Reading a Nanobody Interface on a Neisseria SMI1/KNR4 Protein

The starting design is a nanobody whose three binding loops rest against a SMI1/KNR4 family protein from Neisseria. All structures and binding effects here are computed and would need confirming by experiment.

Target: MWYEKFDFLSREAPASDEDLACFFQTADKNIGDEGICALAQAFPEAGVMEKFAATGLRLPDYFYIPEEMGQLWRYALSGEIEGNGREFGYFSPKDVVEFYFSYEFWFYAPHFLPVAFDGGGIFYAYDFRQPDDLRIVLADSGFYGEKEGEYTLAGKTLAEVLSREPD

Starting nanobody: QVKLEESGGGLVQAGGSLRLSCAASGRTDSIFTMGWFRQTPGKERELVAAIFLNTGTLHYADSVKGRFTISRDNAKSTVYLQMNSLKPEDTAVYYCAARGGYDGRIYWGPGTQVTVSS

Co-folded model of the target and the binder:
Amino acid sequence: MWYEKFDFLSREAPASDEDLACFFQTADKNIGDEGICALAQAFPEAGVMEKFAATGLRLPDYFYIPEEMGQLWRYALSGEIEGNGREFGYFSPKDVVEFYFSYEFWFYAPHFLPVAFDGGGIFYAYDFRQPDDLRIVLADSGFYGEKEGEYTLAGKTLAEVLSREPD
Amino acid sequence: QVKLEESGGGLVQAGGSLRLSCAASGRTDSIFTMGWFRQTPGKERELVAAIFLNTGTLHYADSVKGRFTISRDNAKSTVYLQMNSLKPEDTAVYYCAARGGYDGRIYWGPGTQVTVSS
């Protein structure tokens, strides 16, 4: 498995089927008005109803679990990996959805699904603008967006990103 | 609509310290992030430090980690940049920036000059 060559500084127990099903209920479905209500019930602290009411912004048609991310979650629900002097603290499926809203990705970068951060305000996200050719981007500081210059391309896979030298 | 005002810039010798302040006014209840950018002539603005006002998460550029500290007041409408161990390379115009209000804009202050002499 791709993650076995990296050092885990910490990790949780493997994700259960229920943990992953929570993500599928949220990420793999079209989110209309009924979906927004279900999402608000599942994540009451994410402020979904208030955010939708304020802007009318609709979410992307779907997200899905990339195979590499599913393999990582089935190994450990969440954890902290060191890669070439960088920290990579990846989120549980539930926290992925929570942080998508609480860090305002839903508005400023709706196709960026944040799966990890470095502990210093840089998020690693899957870029779903081309869902058949996912890339991993870096989104930092809350000034991120989907336009050229508003994010950094990091790589195609988590293994590639974690193996790359800093800078 | 958000209005930003910086203060605290000036001239300082290398190894010295300055503290920048940025006060936000107007529709501040929806500000999501505030931060500091800096710009030298002929270069693009670069992010120095930022804070997510809703979570308190902090971000620093590699060039300032360990020397600069961003912080906020209890009202969450004012942020500070404590700049220690200043180097001539830190000489720039420092701009406060904010994002929020779901209008897709970044709000900028007028900027304050920081000059670090050797």
């Amino acid at each position: 498995m791709w993650y076995e060559k990296f050092d885990f500084l910490s990790r949780e127990a493997p994700a259960s089927d229920e943990d992953l099903a929570c993500f599928f209920q949220t990420a793999d479905k079209n989110i209309g008005d009924e979906g927004i209500c279900a999402l608000a019930q599942a994540f009451p602290e994410a402020g979904v109803m208030e955010k939708f009411a304020a802007t009318g912004l609709r979410l992307p048609d779907y997200f899905y679990i990339p195979e590499e991310m599913g393999q990582l979650w089935r190994y450990a629900l969440s954890g902290e990996i060191e890669g070439n002097g960088r920290e990579f603290g990846y989120f549980s499926p539930k926290d992925v959805v929570e942080f998508y809203f609480s860090y305002e990705f839903w508005f400023y970068a709706p196709h960026f699904l944040p799966v990890a951060f470095d502990g210093g305000g840089i998020f690693y996200a899957y870029d779903f603008r081309q869902p058949d050719d996912l890339r991993i981007v870096l989104a930092d500081s809350g000034f991120y967006g989907e336009k050229e210059g508003e994010y950094t391309l990091a790589g195609k896979t988590l293994a590639e990103v974690l193996s790359r030298e800093p800078d | 609509q958000v209005k930003l005002e910086e203060s605290g810039g000036g001239l300082v010798q290398a190894g010295g310290s300055l503290r920048l302040s940025c006060a936000a006014s107007g529709r501040t209840d929806s500000i999501f992030t505030m931060g500091w950018f800096r710009q030298t002539p002929g270069k693009e603005r670069e992010l120095v430090a930022a804070i997510f006002l809703n979570t308190g998460t902090l971000h620093y550029a590699d060039s300032v980690k360990g020397r600069f500290t961003i912080s906020r007041d209890n009202a969450k409408s004012t942020v500070y940049l404590q700049m220690n161990s200043l180097k001539p390379e830190d000489t720039a115009v420092y701009y406060c920036a904010a994002r929020g209000g779901y209008d897709g804009r970044i709000y900028w202050g007028p900027g304050t000059q920081v000059t670090v002499s050797s």

Numbering runs sequentially along each chain, without an antibody scheme. The target offers a loop from Ser141 to Tyr144 and an aromatic patch of Tyr103, Phe107 and Tyr108. The binder surrounds the target's Phe143 with Thr33, Phe37, Ala97, Arg99 and Ile106, while its CDR2 lies against the target's Tyr103. Each step mutates the incumbent, the best design so far.

What happens with T33Y and A98Y? The binder's Thr33, in CDR1, hydrogen-bonds to the target's Ser141 backbone and packs against Gly142 and Phe143; its Ala98, in CDR3, grazes Phe143. The variant ranks far worse and has no reliable pose. Two added rings may overcrowd the space beside this loop.

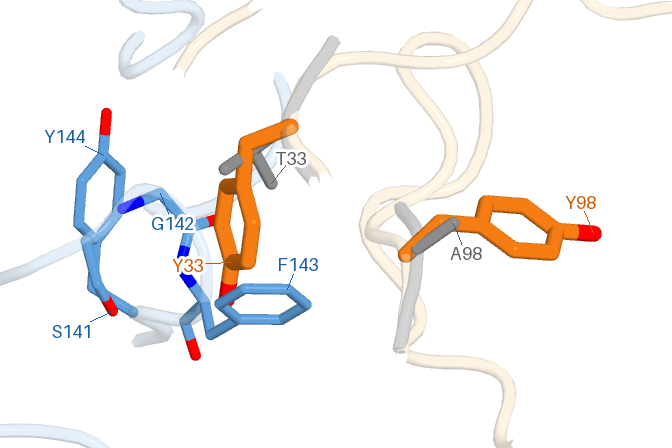
T33Y and A98Y overlaid on the earlier pose near target Ser141 to Tyr144, with old side chains gray, new ones orange and target residues blue. In every panel, a dashed line is a polar contact in that particular model; some don't hold up in repeat predictions, and the text doesn't count them.

How do G104K and I106S fare in CDR3? The binder's Gly104 brushes the target's Phe107 and Tyr108, and its Ile106 rests on Phe143. The ranking hardly moves, so the incumbent stays. Lys104 packs on the target's Phe107 and hydrogen-bonds to its backbone, while Ser106 trades Phe143 for a bond to Glu146. The binder's Tyr102 also loses the target's Glu104, so gains and losses may cancel.

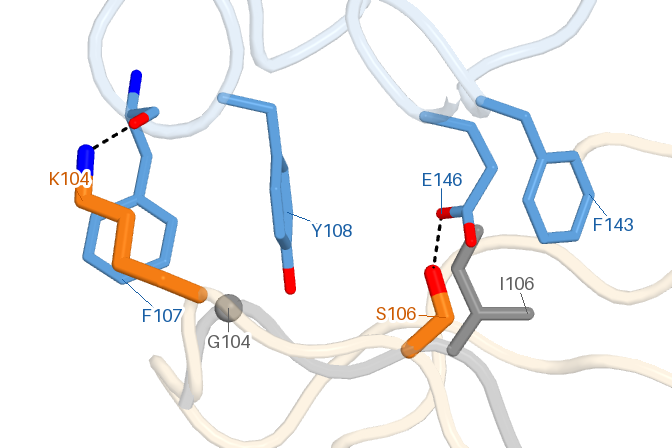
G104K and I106S with target Phe107, Tyr108, Phe143 and Glu146.

What about T55F and H59Q in CDR2? The binder's Thr55 hydrogen-bonds to the target's Tyr103, while its His59 bonds to the Gly120 backbone and touches Ile122, Asp140 and Ser141. Predicted binding is about the same, and neither mutation is kept. Phe55 lies against the target's Ser102 and Tyr103, and Gln59 retains only Ile122 and Asp140. The ring's packing perhaps offsets the lost hydrogen bonds.

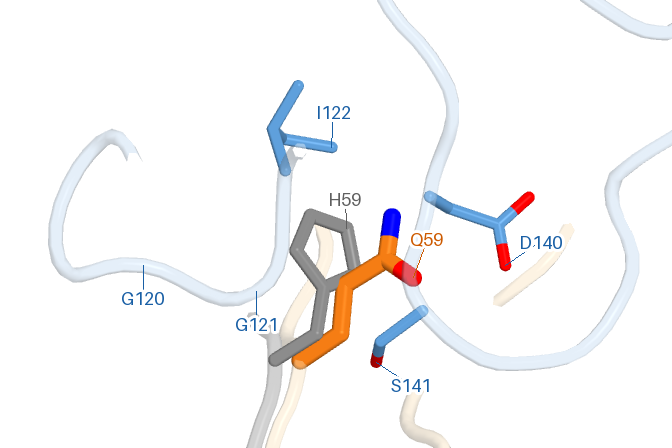
H59Q beside target Gly120, Ile122, Asp140 and Ser141.

Where do T57Y and D103E lead? The binder's Thr57, in CDR2, also hydrogen-bonds to the target's Tyr103, and its Asp103, in CDR3, skims Phe107. This design is inferior by the score. Tyr57 packs on the target's Ser102 and Tyr103 but bonds to Glu98 instead, and the binder's Glu103 finds no steady partner. The binder's Phe32, Arg99 and Tyr102 lose some contact, which may outweigh gains elsewhere.

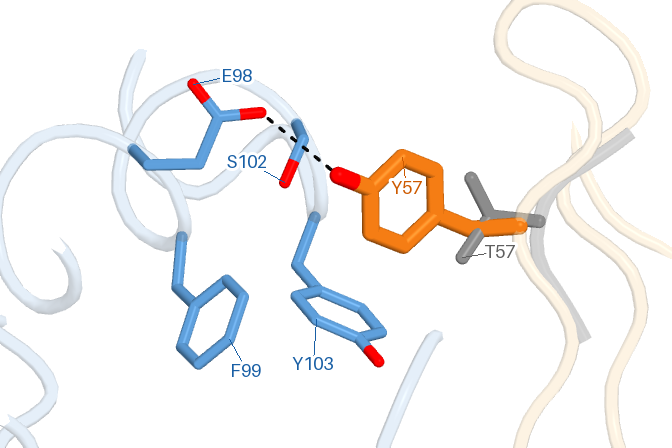
T57Y near target Glu98, Ser102 and Tyr103, with the old binder overlaid on the new pose.

What do F32Y and A97L do? The binder's Phe32, in CDR1, sits against the target's Glu104, Tyr108 and Gly142, and its Ala97, in CDR3, against Phe143. The result is predicted to bind far worse, with no dependable placement. Either the added hydroxyl or the larger leucine could disturb a close fit.

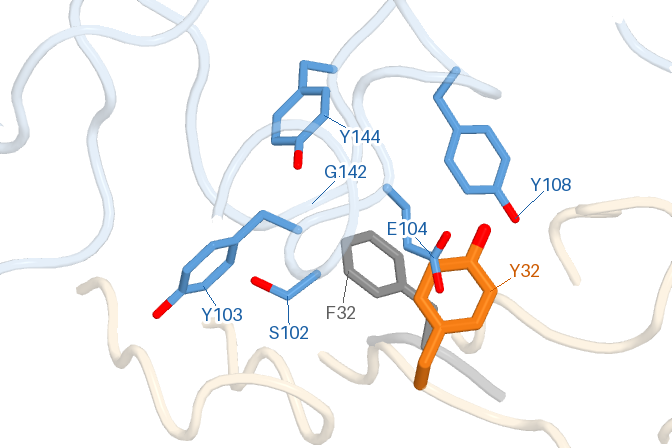
F32Y overlaid on the earlier pose near target Glu104, Tyr108 and Gly142.

And if F32Y comes with D103S? This alters the same ring and shortens the binder's Asp103, which only just reaches the target's Phe107. The design ranks far worse, and its pose is uncertain. Tyr32 is common to this step and the previous one, suggesting that its hydroxyl is poorly accommodated, though it is never tested alone.

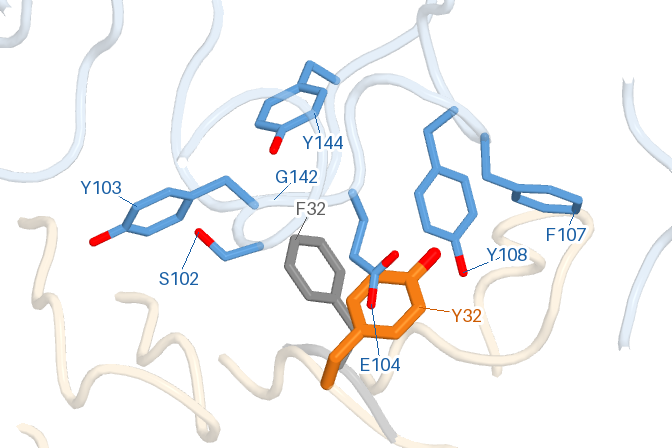
F32Y overlaid on the earlier pose among target Tyr103, Glu104, Phe107 and Tyr108.

What follows from G35E and A98E? The binder's Gly35, in CDR1, and Ala98 both lightly touch the target's Phe143. By the score the variant is far inferior, and no convincing complex forms. Burying two larger, charged side chains near a hydrophobic ring is probably costly.

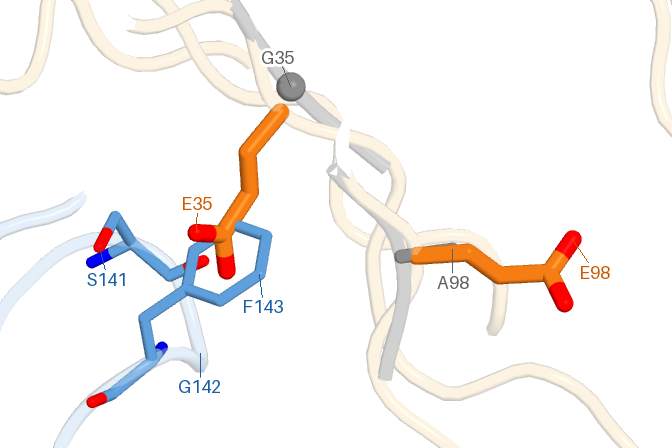
G35E and A98E overlaid on the earlier pose by target Ser141, Gly142 and Phe143.

How does the interface respond to L58S and G100F? The binder's Leu58, in CDR2, grazes the target's Gly120 and Gly121, while its Gly100, in CDR3, makes a backbone hydrogen bond to Tyr108. Predicted binding is much worse, with no trustworthy pose. Glycine permits backbone shapes that other residues resist, and CDR3 may need one here, although Ser58 could also contribute.

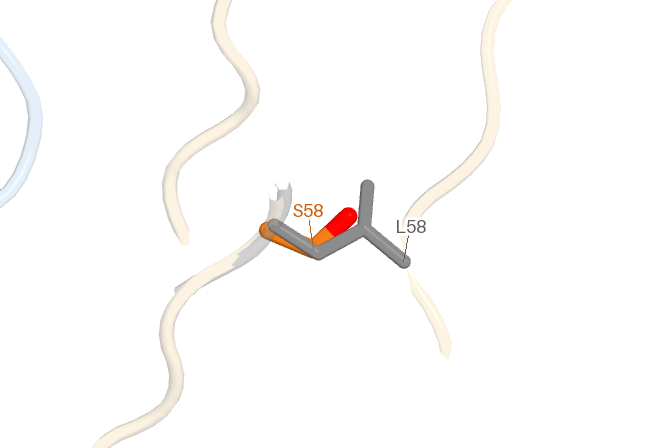
L58S overlaid on the earlier pose, with no target residue near enough to draw.

What of T33A and G100S? These replace the binder's Thr33, which lies along the target's Ser141 to Phe143, and Gly100, which bonds to the target's Tyr108. The pair ranks far worse and cannot be placed with confidence. Alanine may leave a gap against the loop, and even serine may be too much at position 100.

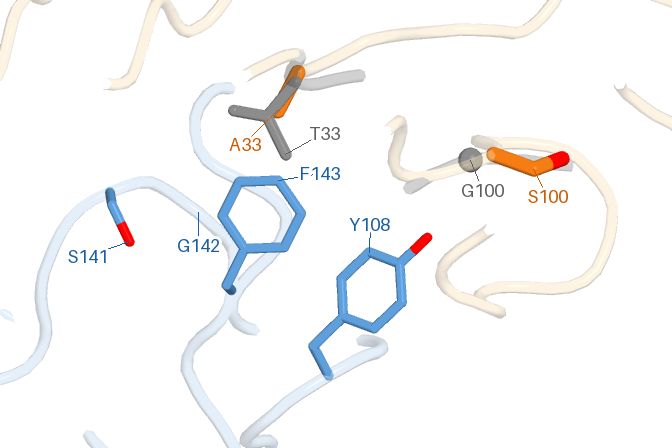
T33A and G100S overlaid on the earlier pose with target Tyr108 and Ser141 to Phe143.

Suppose L58S is paired with R99M? The binder's Leu58 lies at the rim, but its Arg99, in CDR3, packs on the target's Tyr108 and Phe143 and hydrogen-bonds to the backbone of Gly142, Phe143 and Tyr144. The design is predicted to bind far worse, and its position is unresolved. Methionine cannot donate those bonds, a likely cause, though the recurring Ser58 remains a suspect.

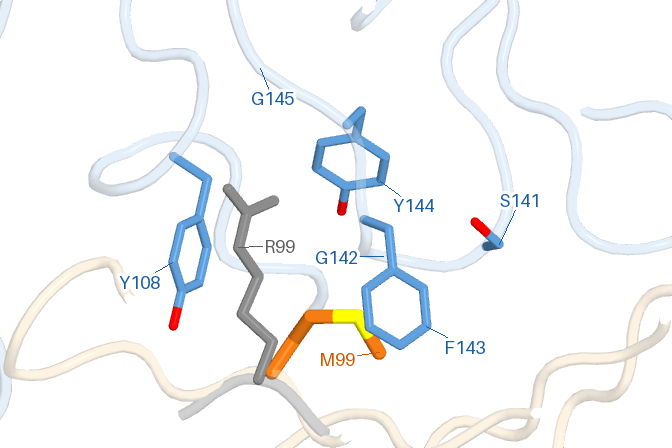
R99M overlaid on the earlier pose near target Tyr108 and Gly142 to Tyr144.

What comes of F32L and A98L? The binder's Phe32 spans the target's Glu104, Tyr108 and Gly142, and its Ala98 skirts Phe143. The variant ranks worse, and the pose shifts. Leu32 now meets the target's Phe107 and Tyr108, while Leu98 still makes little contact. The binder's Thr33 gains hydrogen bonds, but its Asn54, Thr55 and Thr57 lose contacts with the target's Ser102 and Tyr103, and this loosening of CDR2 plausibly explains the decline.

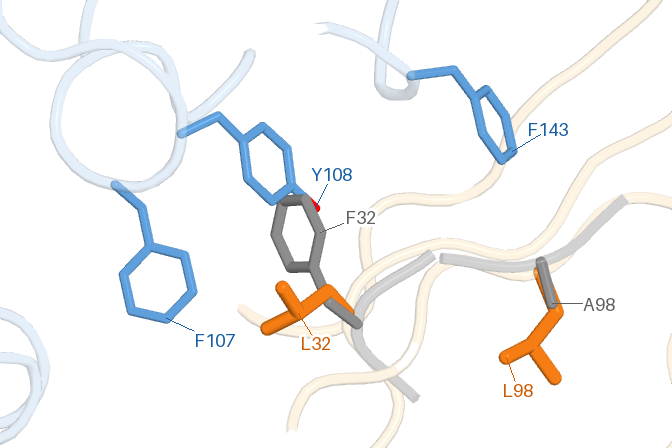
F32L and A98L near target Phe107, Tyr108 and Phe143, with the old binder overlaid on the new pose.

What do R99F and G104W bring? The binder's Arg99 grips the backbone of the target's Gly142 to Tyr144, and its Gly104 sits lightly by Phe107 and Tyr108. The design is far inferior by the score, with no reliable pose. Like methionine, phenylalanine lacks arginine's hydrogen-bond donors, and tryptophan may add crowding.

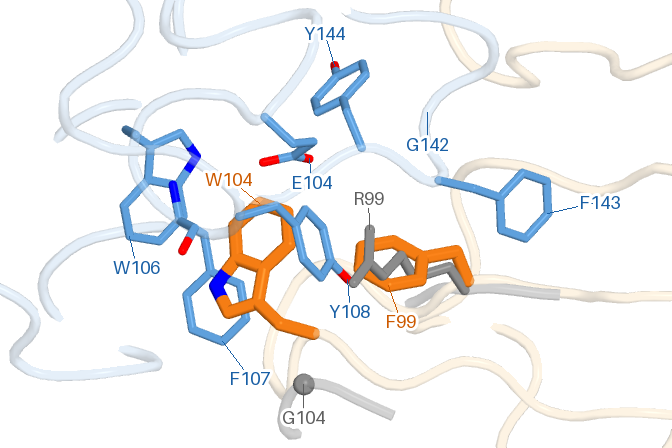
R99F and G104W overlaid on the earlier pose near target Phe107, Tyr108 and Phe143.

How do T33V and L58Y compare? The binder's Thr33 bonds to the target's Ser141 backbone and packs on Gly142 and Phe143; its Leu58 brushes Gly120 and Gly121. This variant is predicted to bind better, and both mutations pass into the new incumbent. Val33 keeps the packing without the bond, Tyr58 remains marginal, and the binder's Arg99 loses its bond to the target's Phe143 backbone. The contacts do not explain the gain. Valine may offer threonine's shape in a more hydrophobic form, but the credit cannot be divided.

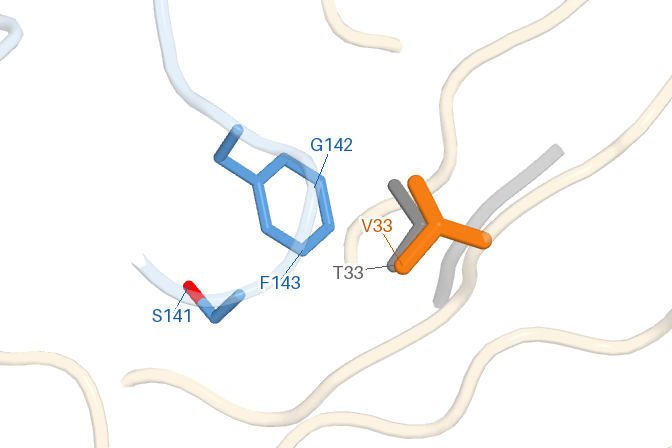
T33V against target Ser141, Gly142 and Phe143.

From there, what is the effect of T55L and G100S? The binder's Thr55 hydrogen-bonds to the target's Tyr103, as its Gly100 backbone does to Tyr108. The design ranks far worse and lacks a credible pose. Position 55 has already accepted a hydrophobic ring, so suspicion falls on losing the glycine.

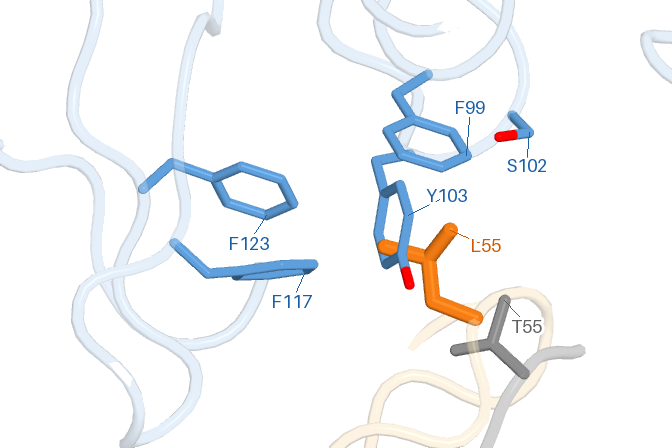
T55L overlaid on the earlier pose near target Phe99, Ser102 and Tyr103.

What about F32S with V33Y? The binder's Phe32 contacts the target's Glu104, Tyr108 and Gly142, and its Val33 contacts Gly142 and Phe143. Binding is predicted to be far worse, with no settled placement. Serine probably leaves a hollow, while tyrosine may again be too large at position 33.

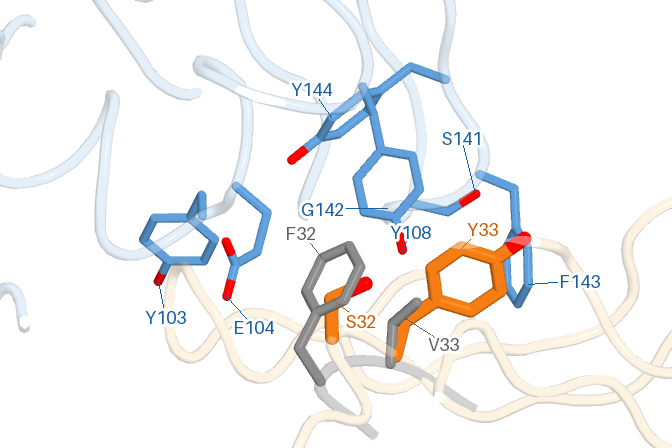
F32S and V33Y overlaid on the earlier pose among target Glu104, Tyr108, Gly142 and Phe143.

What happens when T55L joins G104K? The binder's Thr55 bonds to the target's Tyr103, and its Gly104 scarcely reaches Phe107 and Tyr108. The combination is superior by the score and becomes the incumbent. Leu55 packs on the target's Ser102 and Tyr103, while Lys104 lies against Phe107 and Tyr108 and bonds to the Phe107 backbone. Both plausibly help cover the aromatic patch. The result strengthens the case against G100S and hints that I106S earlier masked a benefit from lysine.

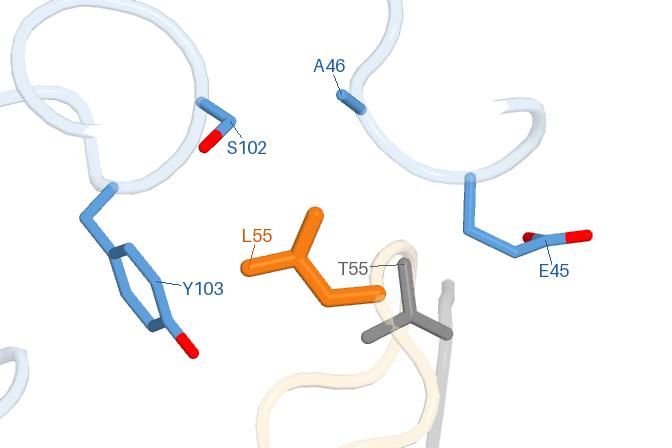
T55L near target Glu45, Ser102 and Tyr103, with the old binder overlaid on the new pose.

How do F32K and F52I turn out? The binder's Phe32 now rests on the target's Tyr103, Glu104 and Tyr108, and its Phe52, in CDR2, on Tyr103, Ser141 and Gly142. The variant ranks far worse, without a dependable pose. Removing both rings likely strips out central packing, which a possible attraction between lysine and the target's Glu104 cannot replace.

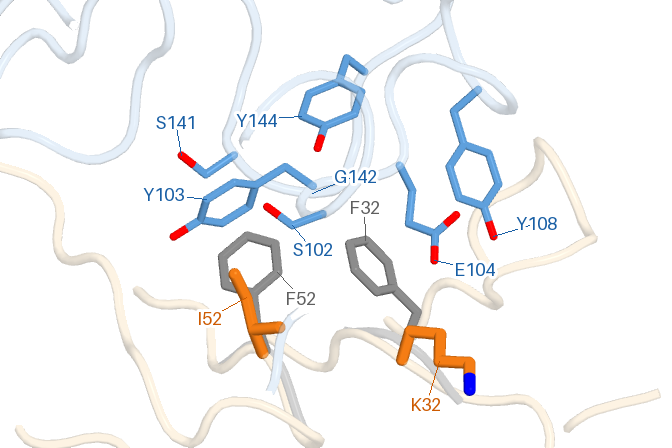
F32K and F52I overlaid on the earlier pose near target Tyr103, Glu104, Tyr108 and Gly142.

And what of F32L with K104F? The binder's Phe32 packs on the target's Tyr103, Glu104 and Tyr108, while its Lys104 holds Phe107 and Tyr108. This design is far inferior by the score, and its pose is unreliable. Leucine may again underfill position 32, and phenylalanine cannot make lysine's side-chain hydrogen bond.

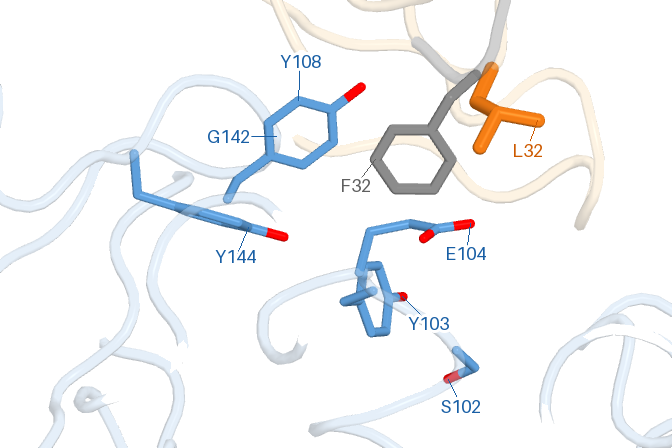
F32L overlaid on the earlier pose near target Tyr103, Glu104 and Tyr108.

The best design overall carries T33V, T55L, L58Y and G104K. It ranks far better than the start, and its interface is predicted with confidence.

Final nanobody: QVKLEESGGGLVQAGGSLRLSCAASGRTDSIFVMGWFRQTPGKERELVAAIFLNLGTYHYADSVKGRFTISRDNAKSTVYLQMNSLKPEDTAVYYCAARGGYDKRIYWGPGTQVTVSS

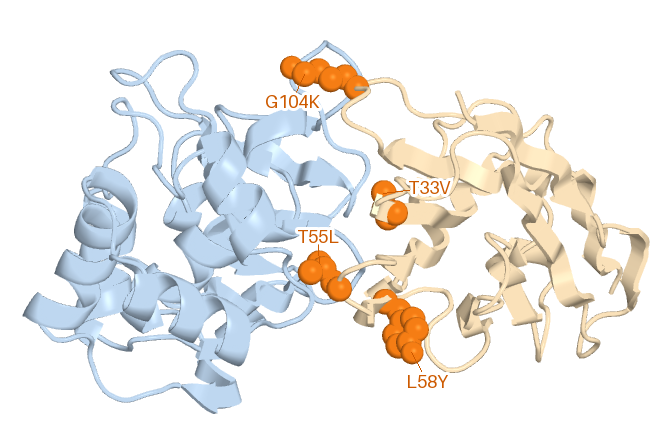
The whole final complex, with the target pale blue, the binder pale orange and side chains that differ from the start as orange spheres.

So what does this target want? At its Gly142 to Tyr144 loop, the predictions favor an arginine at binder position 99 to hydrogen-bond to the backbone, and a hydrophobic surround for the target's Phe143 built from the binder's Val33, Phe37, Leu47, Ala97 and Ile106. Over the target's aromatic patch, they favor phenylalanine at binder positions 32 and 52, leucine at 55, a hydrogen-bonding threonine at 57 and a long lysine at 104. The binder's His59 and Lys65 add bonds to the target's Ser141 and Gly119, with Tyr58 at the rim.

The predictions disfavor replacing the binder's Phe32, Arg99 or Gly100, putting tyrosine or alanine at 33, serine at 58 or large aromatics at 104, and adding bulk or charge at 35, 97 and 98. Because every mutation comes paired with another, these preferences are inferences, firmest where the same position gives the same outcome with different partners.